# Mutating a nanobody against flagellar protein FliL

The surface this nanobody covers on FliL, a flagellar protein from Negativicutes, has three parts: a helix face bearing leucines and charged residues, a largely hydrophobic patch of strands, and an acidic loop.

The target sequence: MHVMNKNAAQTEHRDPGVFVKLGDPKEGLIVNVGGVNTGRYLKIGVVLELSPDSVGKDGKIAPANETKILDAVLQVLRAKKAEDFDPSKQGALKINIKEEVNKAFGKDCVYEVYITTFVLQ

The starting nanobody: QVQLQESGGGLVQPGGSLRLSCAASGRTTRAGSMGWFRQAPGKGREFVASILLHNGRTDYTDSVKGRFTISRDNAKNTMYLQMNNLKPEDTATYYCARSAKYDQRLPESLVSHWGQGTQVTVSS

Predicted complex (target, then binder):
């Protein structure tokens, strides 16, 4: 909230990013957690703020790149155990998502990752 | 709102073929999965097949493997189920289903939208 005024200079990017909501508009992404036999599911809303250079002029990602991004995010989520989804670890989750999406694109395209909803069952 | 409408059901003899279609309308994306469930009279609704919309990966219940093929035309927002070598045991109401789940097997409880159902009857 109040905060970052001492250290704000580092993360400047001059252009506003383009927000891309992953998965279903209402339900986000739903994946198994902890393997097939656990019966547990994560329902998570993920929004990526991408550099404008990473999207087309219509503000949309090419379908092939969308597939790569979704597969990268799903890989991160499926590799986690239920304990990794503790709210105190969401910072680490966001970093992992950012790293894998950037890797899938082959460049630093993610300004920020936002988790908008989160339900572990 | 997403709306799902099935078509293509009917009466067919054993060994025959049918192709079901499920047209999706409303706010749709290449997100999550779609699939088919079926319900025979007096029985619970069971999973038949699913397809992930972003990459096309599929899954099938064992009793239809090798006989049924699910596919999707993302440009038309339409999913298909090609059913070959039909057996009397395949007689059921078939429902199109949509979910935000990204794993292939689709529990009924995670289906967010259902179609109205189309009847498939396999008899001599």
């Amino acid at each position: 909230m109040h905060v970052m005024n001492k250290n704000a200079a580092q993360t400047e990017h001059r252009d506003p990013g383009v927000f891309v909501k992953l998965g279903d508009p209402k339900e986000g992404l739903i994946v198994n957690v902890g393997g097939v036999n656990t019966g547990r599911y994560l329902k998570i809303g993920v929004v990526l703020e991408l550099s404008p250079d990473s999207v087309g002029k219509d503000g949309k990602i090419a379908p092939a790149n969308e597939t790569k991004i979704l597969d990268a995010v799903l890989q991160v989520l499926r590799a986690k155990k239920a304990e990794d989804f503790d709210p105190s670890k969401q910072g680490a989750l966001k970093i992992n998502i950012k790293e894998e999406v950037n890797k899938a694109f082959g460049k630093d395209c993610v300004y920020e990752v936002y988790i908008t909803t989160f339900v572990l069952q | 709102q997403v709306q799902l409408q099935e078509s293509g059901g009917g009466l067919v003899q054993p060994g025959g073929s049918l192709r079901l279609s499920c047209a999706a309308s409303g706010r749709t994306t290449r997100a999550g999965s779609m699939g088919w469930f079926r319900q025979a009279p007096g029985k619970g609704r069971e999973f038949v097949a699913s397809i992930l919309l972003h990459n096309g990966r599929t899954d099938y219940t064992d009793s239809v493997k090798g006989r049924f093929t699910i596919s999707r035309d993302n440009a038309k927002n339409t999913m298909y189920l090609q059913m070959n070598n039909l057996k009397p045991e395949d007689t059921a109401t078939y429902y199109c289903a949509r979910s935000a789940k990204y794993d292939q097997r689709l529990p009924e409880s995670l289906v967010s939208h259902w179609g109205q159902g189309t009847q498939v009857t396999v008899s001599s």

Residues are numbered sequentially along each chain, without an antibody scheme. Nothing here comes from the lab: structures are predicted, and binding changes are judged by a computed score for the interface.

At the start, the binder's CDR1 reaches the target's loop and helix, CDR2 rests on the helix, and CDR3 runs alongside the strand at target Ile30. Each trial mutates the binder and is compared with the running best.

## Tyrosine in place of His54

What does a larger ring do at this CDR2 position? Tyrosine is predicted to bind more tightly and becomes the running best. Like histidine, it touches Thr67 and Leu70 on the target helix and hydrogen bonds to Thr67 and Asp71. It also lies against Asp71 and Leu74, so it probably covers more of the helix without giving up a polar partner.

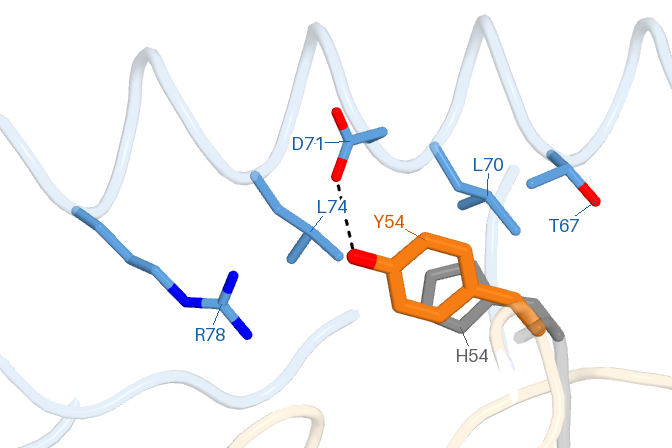
Tyrosine in place of His54 near target Thr67, Leu70, Asp71 and Leu74, with the old side chain gray, the new one orange and target residues blue. Here and below, any dashes link polar atoms that lie close in one sampled model; the text follows the consensus of the predictions, so the two can differ.

## Proline in place of Tyr54, lysine in place of Tyr102

Can proline and lysine stand in for these tyrosines in CDR2 and CDR3? The pair is computed to be highly unfavorable. The binder can no longer be placed reliably. Both rings lay against target Leu70 and Leu74, and Tyr102 also met Gly23 and Leu29. Lost hydrophobic cover is a plausible cause, though the mutations cannot be separated.

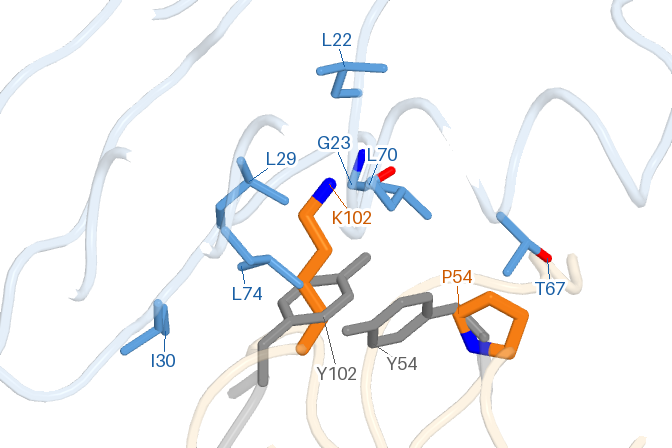
Proline in place of Tyr54 and lysine in place of Tyr102, laid onto the earlier pose near target Leu29, Thr67, Leu70 and Leu74.

## Leucine in place of Asp103, phenylalanine in place of Leu110

What if CDR3 takes these two hydrophobic side chains? Computed binding goes down sharply, leaving no trustworthy placement. Asp103 had a salt bridge to target Arg78 and a hydrogen bond to the Asn32 backbone, neither of which a leucine side chain can supply. That may be the cause, but the contact with target Tyr41 at position 110 is altered too.

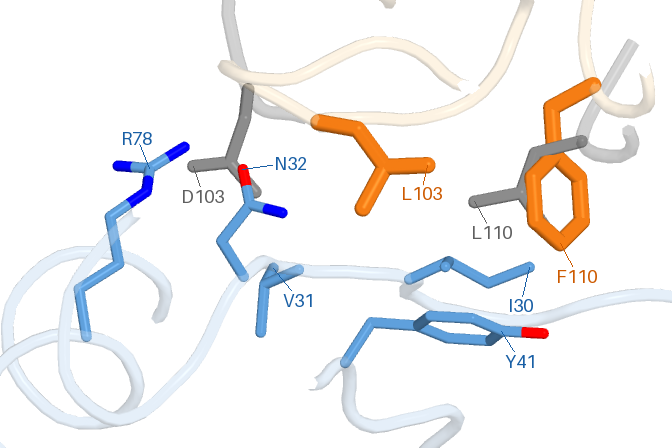
Leucine in place of Asp103 and phenylalanine in place of Leu110, near target Asn32, Tyr41 and Arg78.

## Leucine in place of Ala100

How does leucine fare where CDR3 meets the acidic loop? It is predicted to be harmless but no help, and is not kept. It still touches target Asp24 and Glu27, but loses alanine's contact and backbone hydrogen bond with Ile30. Meanwhile binder Arg27 gains a salt bridge to Asp24, so gain and loss may cancel.

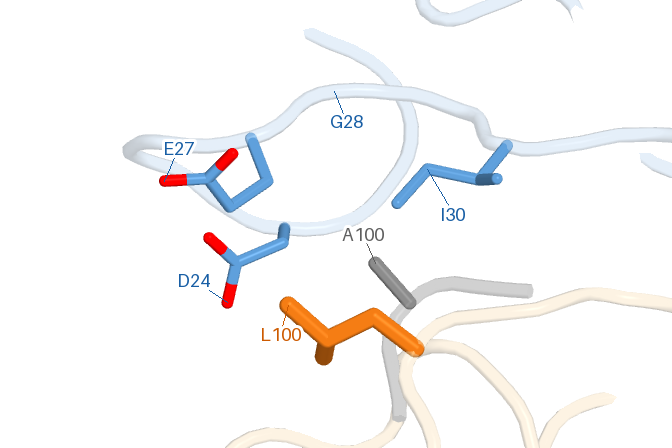
Leucine in place of Ala100, near target Asp24, Glu27 and Ile30.

## Lysine in place of Tyr54

Does lysine suit this spot on the helix? It is far inferior by the score. Although its charge might seem to complement target Asp71, no dependable binding position emerges. A flexible, charged chain is presumably a poor substitute for a ring over Leu70 and Leu74.

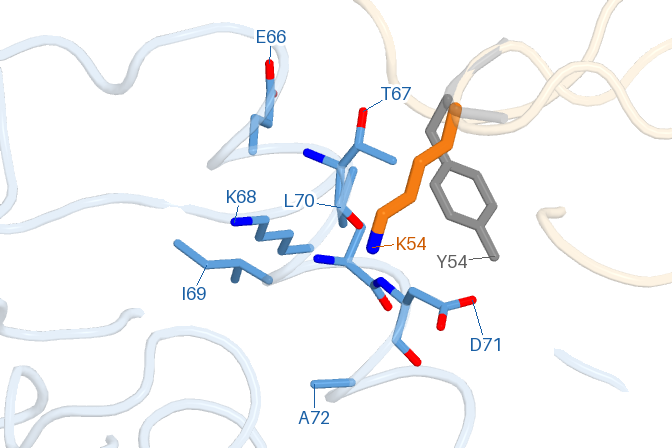
Lysine in place of Tyr54, laid onto the earlier pose near target Thr67, Leu70 and Asp71.

## Asparagine in place of Arg30, histidine in place of Tyr54

What follows from asparagine in CDR1 with histidine back in CDR2? The variant is predicted to bind more weakly. Asn30 loses arginine's salt bridge to target Glu66 and hydrogen bond to Thr67, while His54 falls short of Leu74. Histidine alone has already proved inferior by the score, so asparagine's share is unclear.

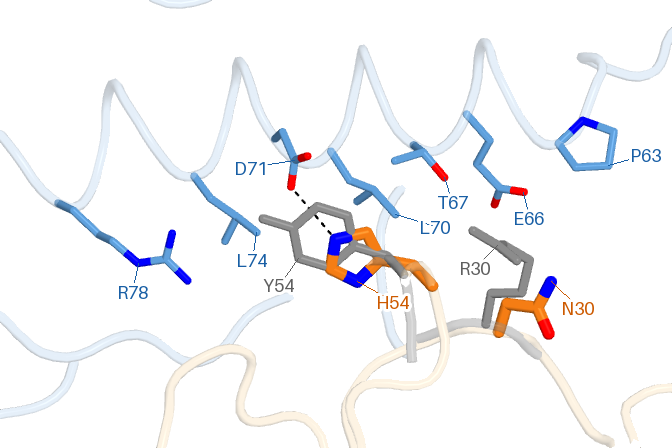
Asparagine in place of Arg30 and histidine in place of Tyr54, near target Glu66, Thr67, Asp71 and Leu74.

## Leucine in place of Lys101, glutamate in place of Asp103

What do leucine and a longer acid do along the target's strand? Computed binding goes up greatly, and both mutations join the running best. Leu101 gives up lysine's hydrogen bond to target Asn32 but touches Tyr41 as well as Ile30. Glu103 keeps aspartate's contacts with Val31, Asn32 and Arg78. A better hydrophobic match at 101 or better reach at 103 could be responsible, and this trial cannot say which.

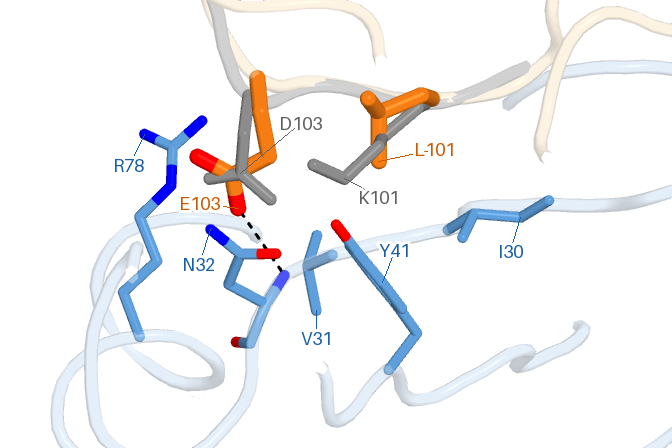
Leucine in place of Lys101 and glutamate in place of Asp103, near target Ile30, Asn32, Tyr41 and Arg78.

## Phenylalanine in place of Ala100, methionine in place of Leu110

How does CDR3 take phenylalanine and methionine? Together they are predicted to be helpful, and both are carried forward. Phe100 touches target Asp24 and Glu27 but lets go of Ile30, while Met110 stays against Tyr41. Binder Arg27 and Thr29 gain a salt bridge and a hydrogen bond, respectively, to Asp24. Leu101 reaches target Val31, and Tyr102 leaves target Gly23 and Leu70. The benefit may come from this wider resettling, with neither mutation isolated.

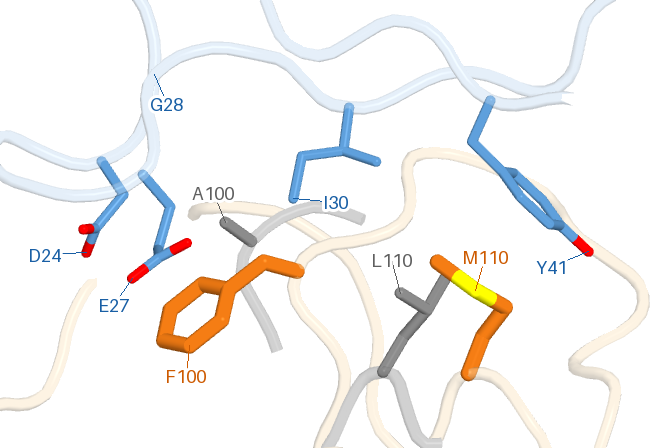
Phenylalanine in place of Ala100 and methionine in place of Leu110, near target Asp24, Glu27, Ile30 and Tyr41.

## Aspartate in place of Arg30, leucine in place of Gln104

Does a charge reversal in CDR1, with a leucine in CDR3, matter? Computed binding stays about level, and the running best stands. By now Arg30 only grazes target Pro63, Glu66 and Thr67, and aspartate makes no lasting contact. Neither residue at 104 engages the target, so there is apparently little to lose.

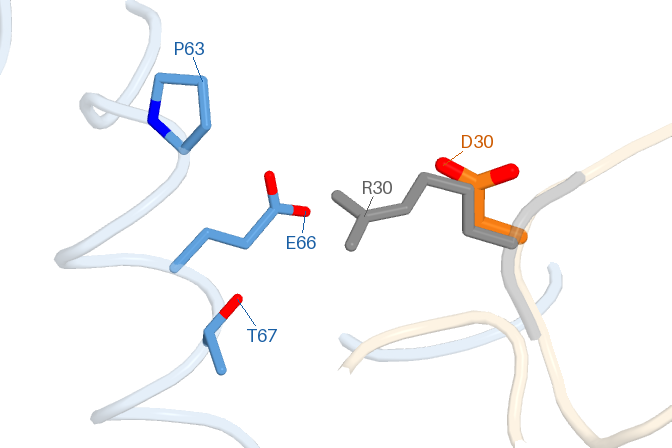
Aspartate in place of Arg30, near target Pro63, Glu66 and Thr67.

## Isoleucine in place of Tyr54, threonine in place of Pro107

Will isoleucine in CDR2 and threonine in CDR3 serve? They are predicted to be very harmful, and the binder's position becomes uncertain. Isoleucine is hydrophobic, but lacks tyrosine's flat ring and cannot make its hydrogen bond to target Asp71. Pro107 only brushed target Tyr41, yet it may have shaped CDR3, so either mutation could be at fault.

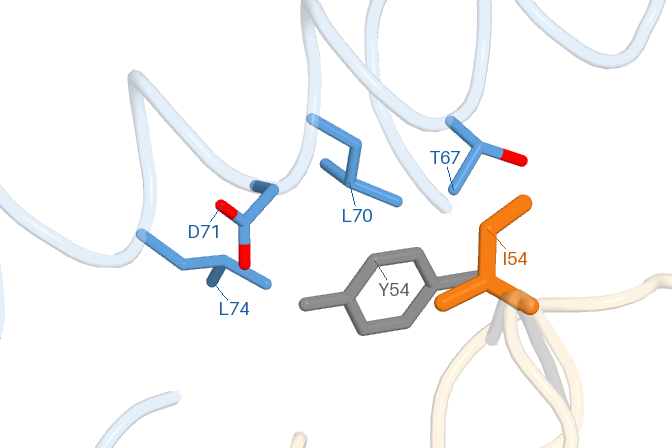
Isoleucine in place of Tyr54, near target Thr67, Leu70, Asp71 and Leu74.

## Arginine in place of Ser109

What does a long, basic side chain bring to this part of CDR3? It is computed to be neutral and is left out. Serine had no regular partner, whereas arginine lies against target Tyr41 and hydrogen bonds to it and to the Gly39 backbone. The added contacts do not explain the unchanged outcome.

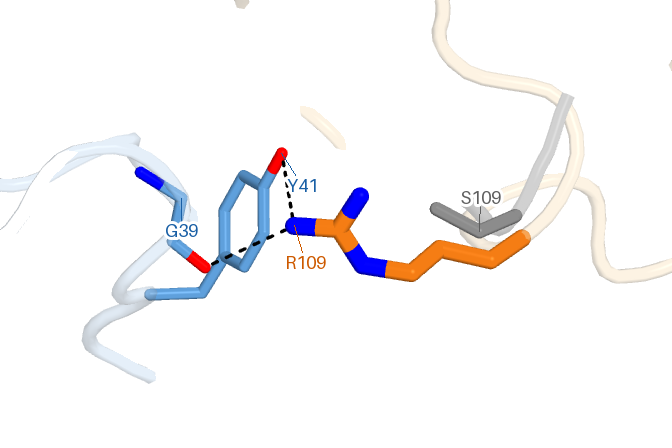
Arginine in place of Ser109, near target Gly39 and Tyr41.

## Histidine in place of Tyr54, serine in place of Phe100

What happens with the smaller histidine and serine? The combination is computed to be unfavorable. His54 keeps its hydrogen bonds but loses target Leu74, among other contacts. Ser100 trades target Asp24 for Ile30, and binder Thr29 loses its bond to Asp24. Binder Asn55 gains a hydrogen bond to target Asp71, evidently too little to compensate.

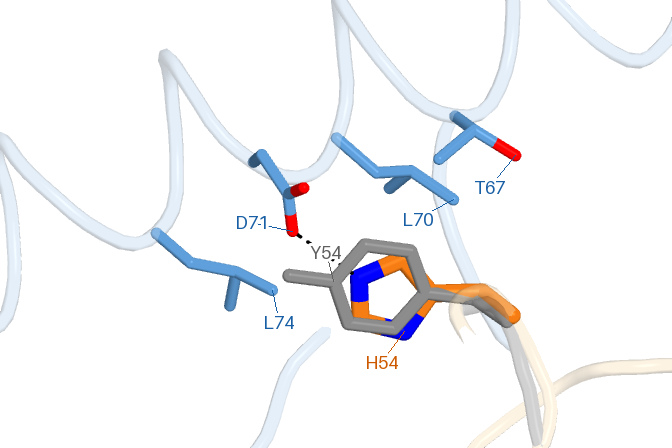
Histidine in place of Tyr54, near target Thr67, Leu70, Asp71 and Leu74.

## Arginine in place of Leu101, leucine in place of Tyr102

How do arginine and leucine do as neighbors in CDR3? The variant is predicted to bind much more weakly. Arg101 adds hydrogen bonds to target Asn32 and Tyr41 but leaves Val31. Leu102 picks up Val31, yet loses Leu74 and the backbone bond to Arg78. The binder shifts, with CDR1 abandoning target Asp24 for Pro63 and Glu66, which suggests that this pair of positions helps set its orientation.

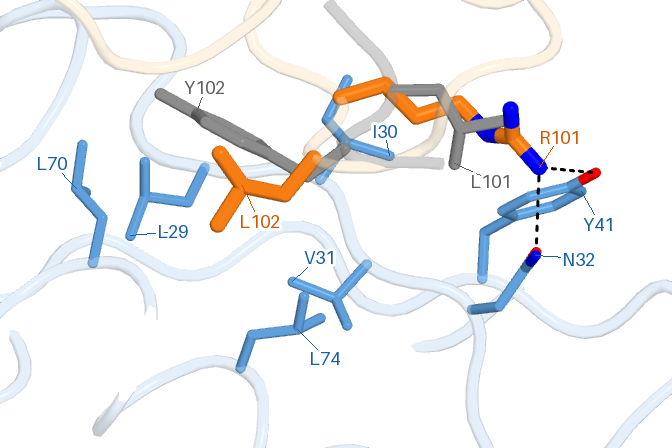
Arginine in place of Leu101 and leucine in place of Tyr102, near target Leu29, Ile30, Asn32, Tyr41 and Leu74.

## Valine in place of Tyr102

Is valine enough here? It is predicted to be severely harmful. The backbone hydrogen bonds to target Ile30 and Arg78 survive, as does the contact with Leu74, but Leu29 is lost and CDR1 rearranges around Asp24. Since this is a single mutation, it points to tyrosine's side chain, which probably fills the space between strand and helix.

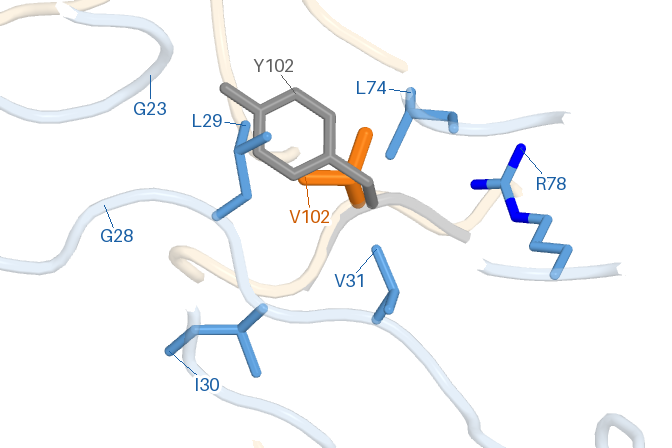
Valine in place of Tyr102, near target Leu29, Ile30, Leu74 and Arg78.

## Histidine in place of Tyr54, phenylalanine in place of Met110

What comes of pairing histidine with phenylalanine? This design is inferior by the score. His54 again misses target Leu74, although binder Asn55 gains a bond to Asp71. Phe110 rests against target Tyr41 as methionine did. Histidine could account for the decline, leaving phenylalanine's effect unresolved.

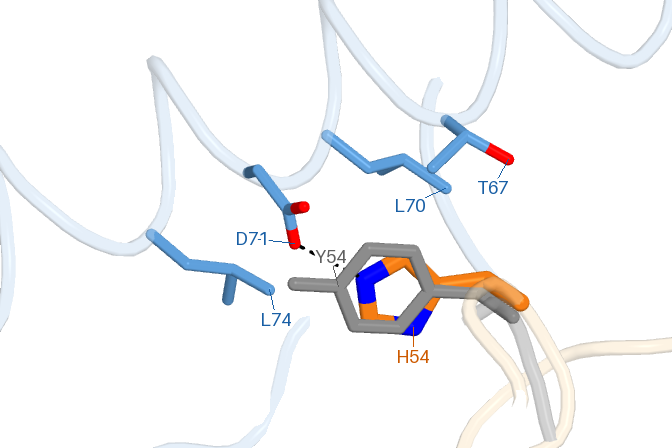
Histidine in place of Tyr54, near target Thr67, Leu70, Asp71 and Leu74.

## Phenylalanine in place of both Leu101 and Met110

Do two phenylalanines suit the strand patch? Computed binding goes down, so neither is kept. Phe101 holds target Ile30 and Val31 but exchanges Tyr41 for Asn32, while Phe110 stays on Tyr41. Binder Thr29 loses its hydrogen bond to target Asp24. Two rigid rings may fit this patch less comfortably than leucine and methionine.

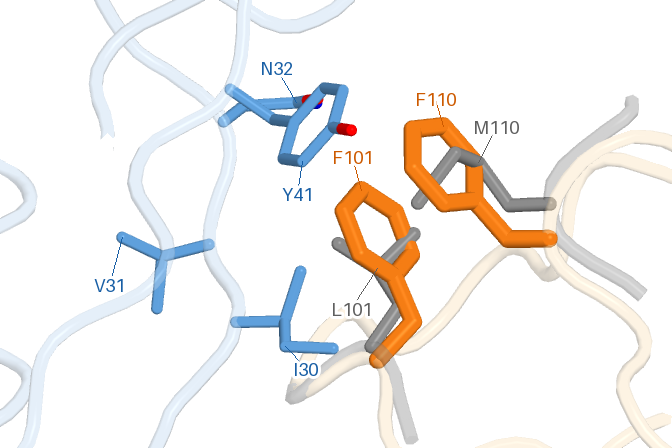
Phenylalanine in place of both Leu101 and Met110, near target Ile30, Val31, Asn32 and Tyr41.

## The overall best design

The overall best carries Tyr54, Phe100, Leu101, Glu103 and Met110. It is far superior to the start by the score, and its interface is predicted with confidence.

Its sequence: QVQLQESGGGLVQPGGSLRLSCAASGRTTRAGSMGWFRQAPGKGREFVASILLYNGRTDYTDSVKGRFTISRDNAKNTMYLQMNNLKPEDTATYYCARSFLYEQRLPESMVSHWGQGTQVTVSS

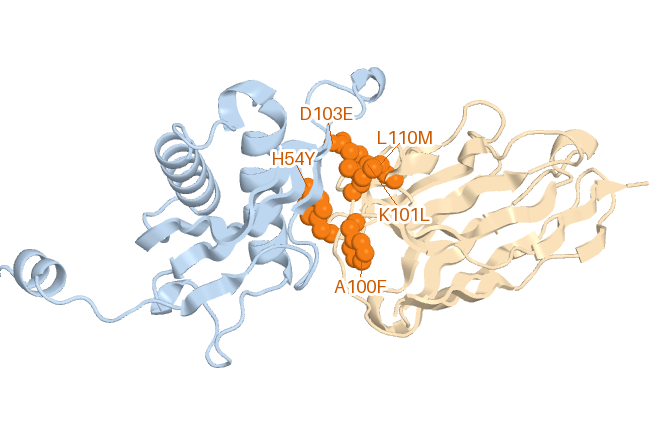
The whole final complex, with the target pale blue, the binder pale orange and side chains that differ from the start as orange spheres.

## What this target wants from a binder

The predictions favor two tyrosines, and single mutations support both. Binder Tyr54 covers the target's Leu70 and Leu74 while hydrogen bonding to Asp71. Binder Tyr102 spans the target's Leu29 and Leu74, with its backbone bonded to Ile30.

The other preferences rest on paired mutations and are less certain. They favor an acid at binder position 103 for the target's Arg78 and Asn32, and nonaromatic hydrophobic side chains at 101 and 110 for the patch around target Tyr41. Phenylalanine at 100 accompanies a grip on target Asp24 by binder Arg27 and Thr29.

The predictions argue against replacing either tyrosine with a smaller or positively charged residue and, more tentatively, against removing the acid at 103 or placing rings at both 101 and 110. Binder positions 30, 104 and 109 appear tolerant in the final design, and extra contacts at 109 bring no computed gain.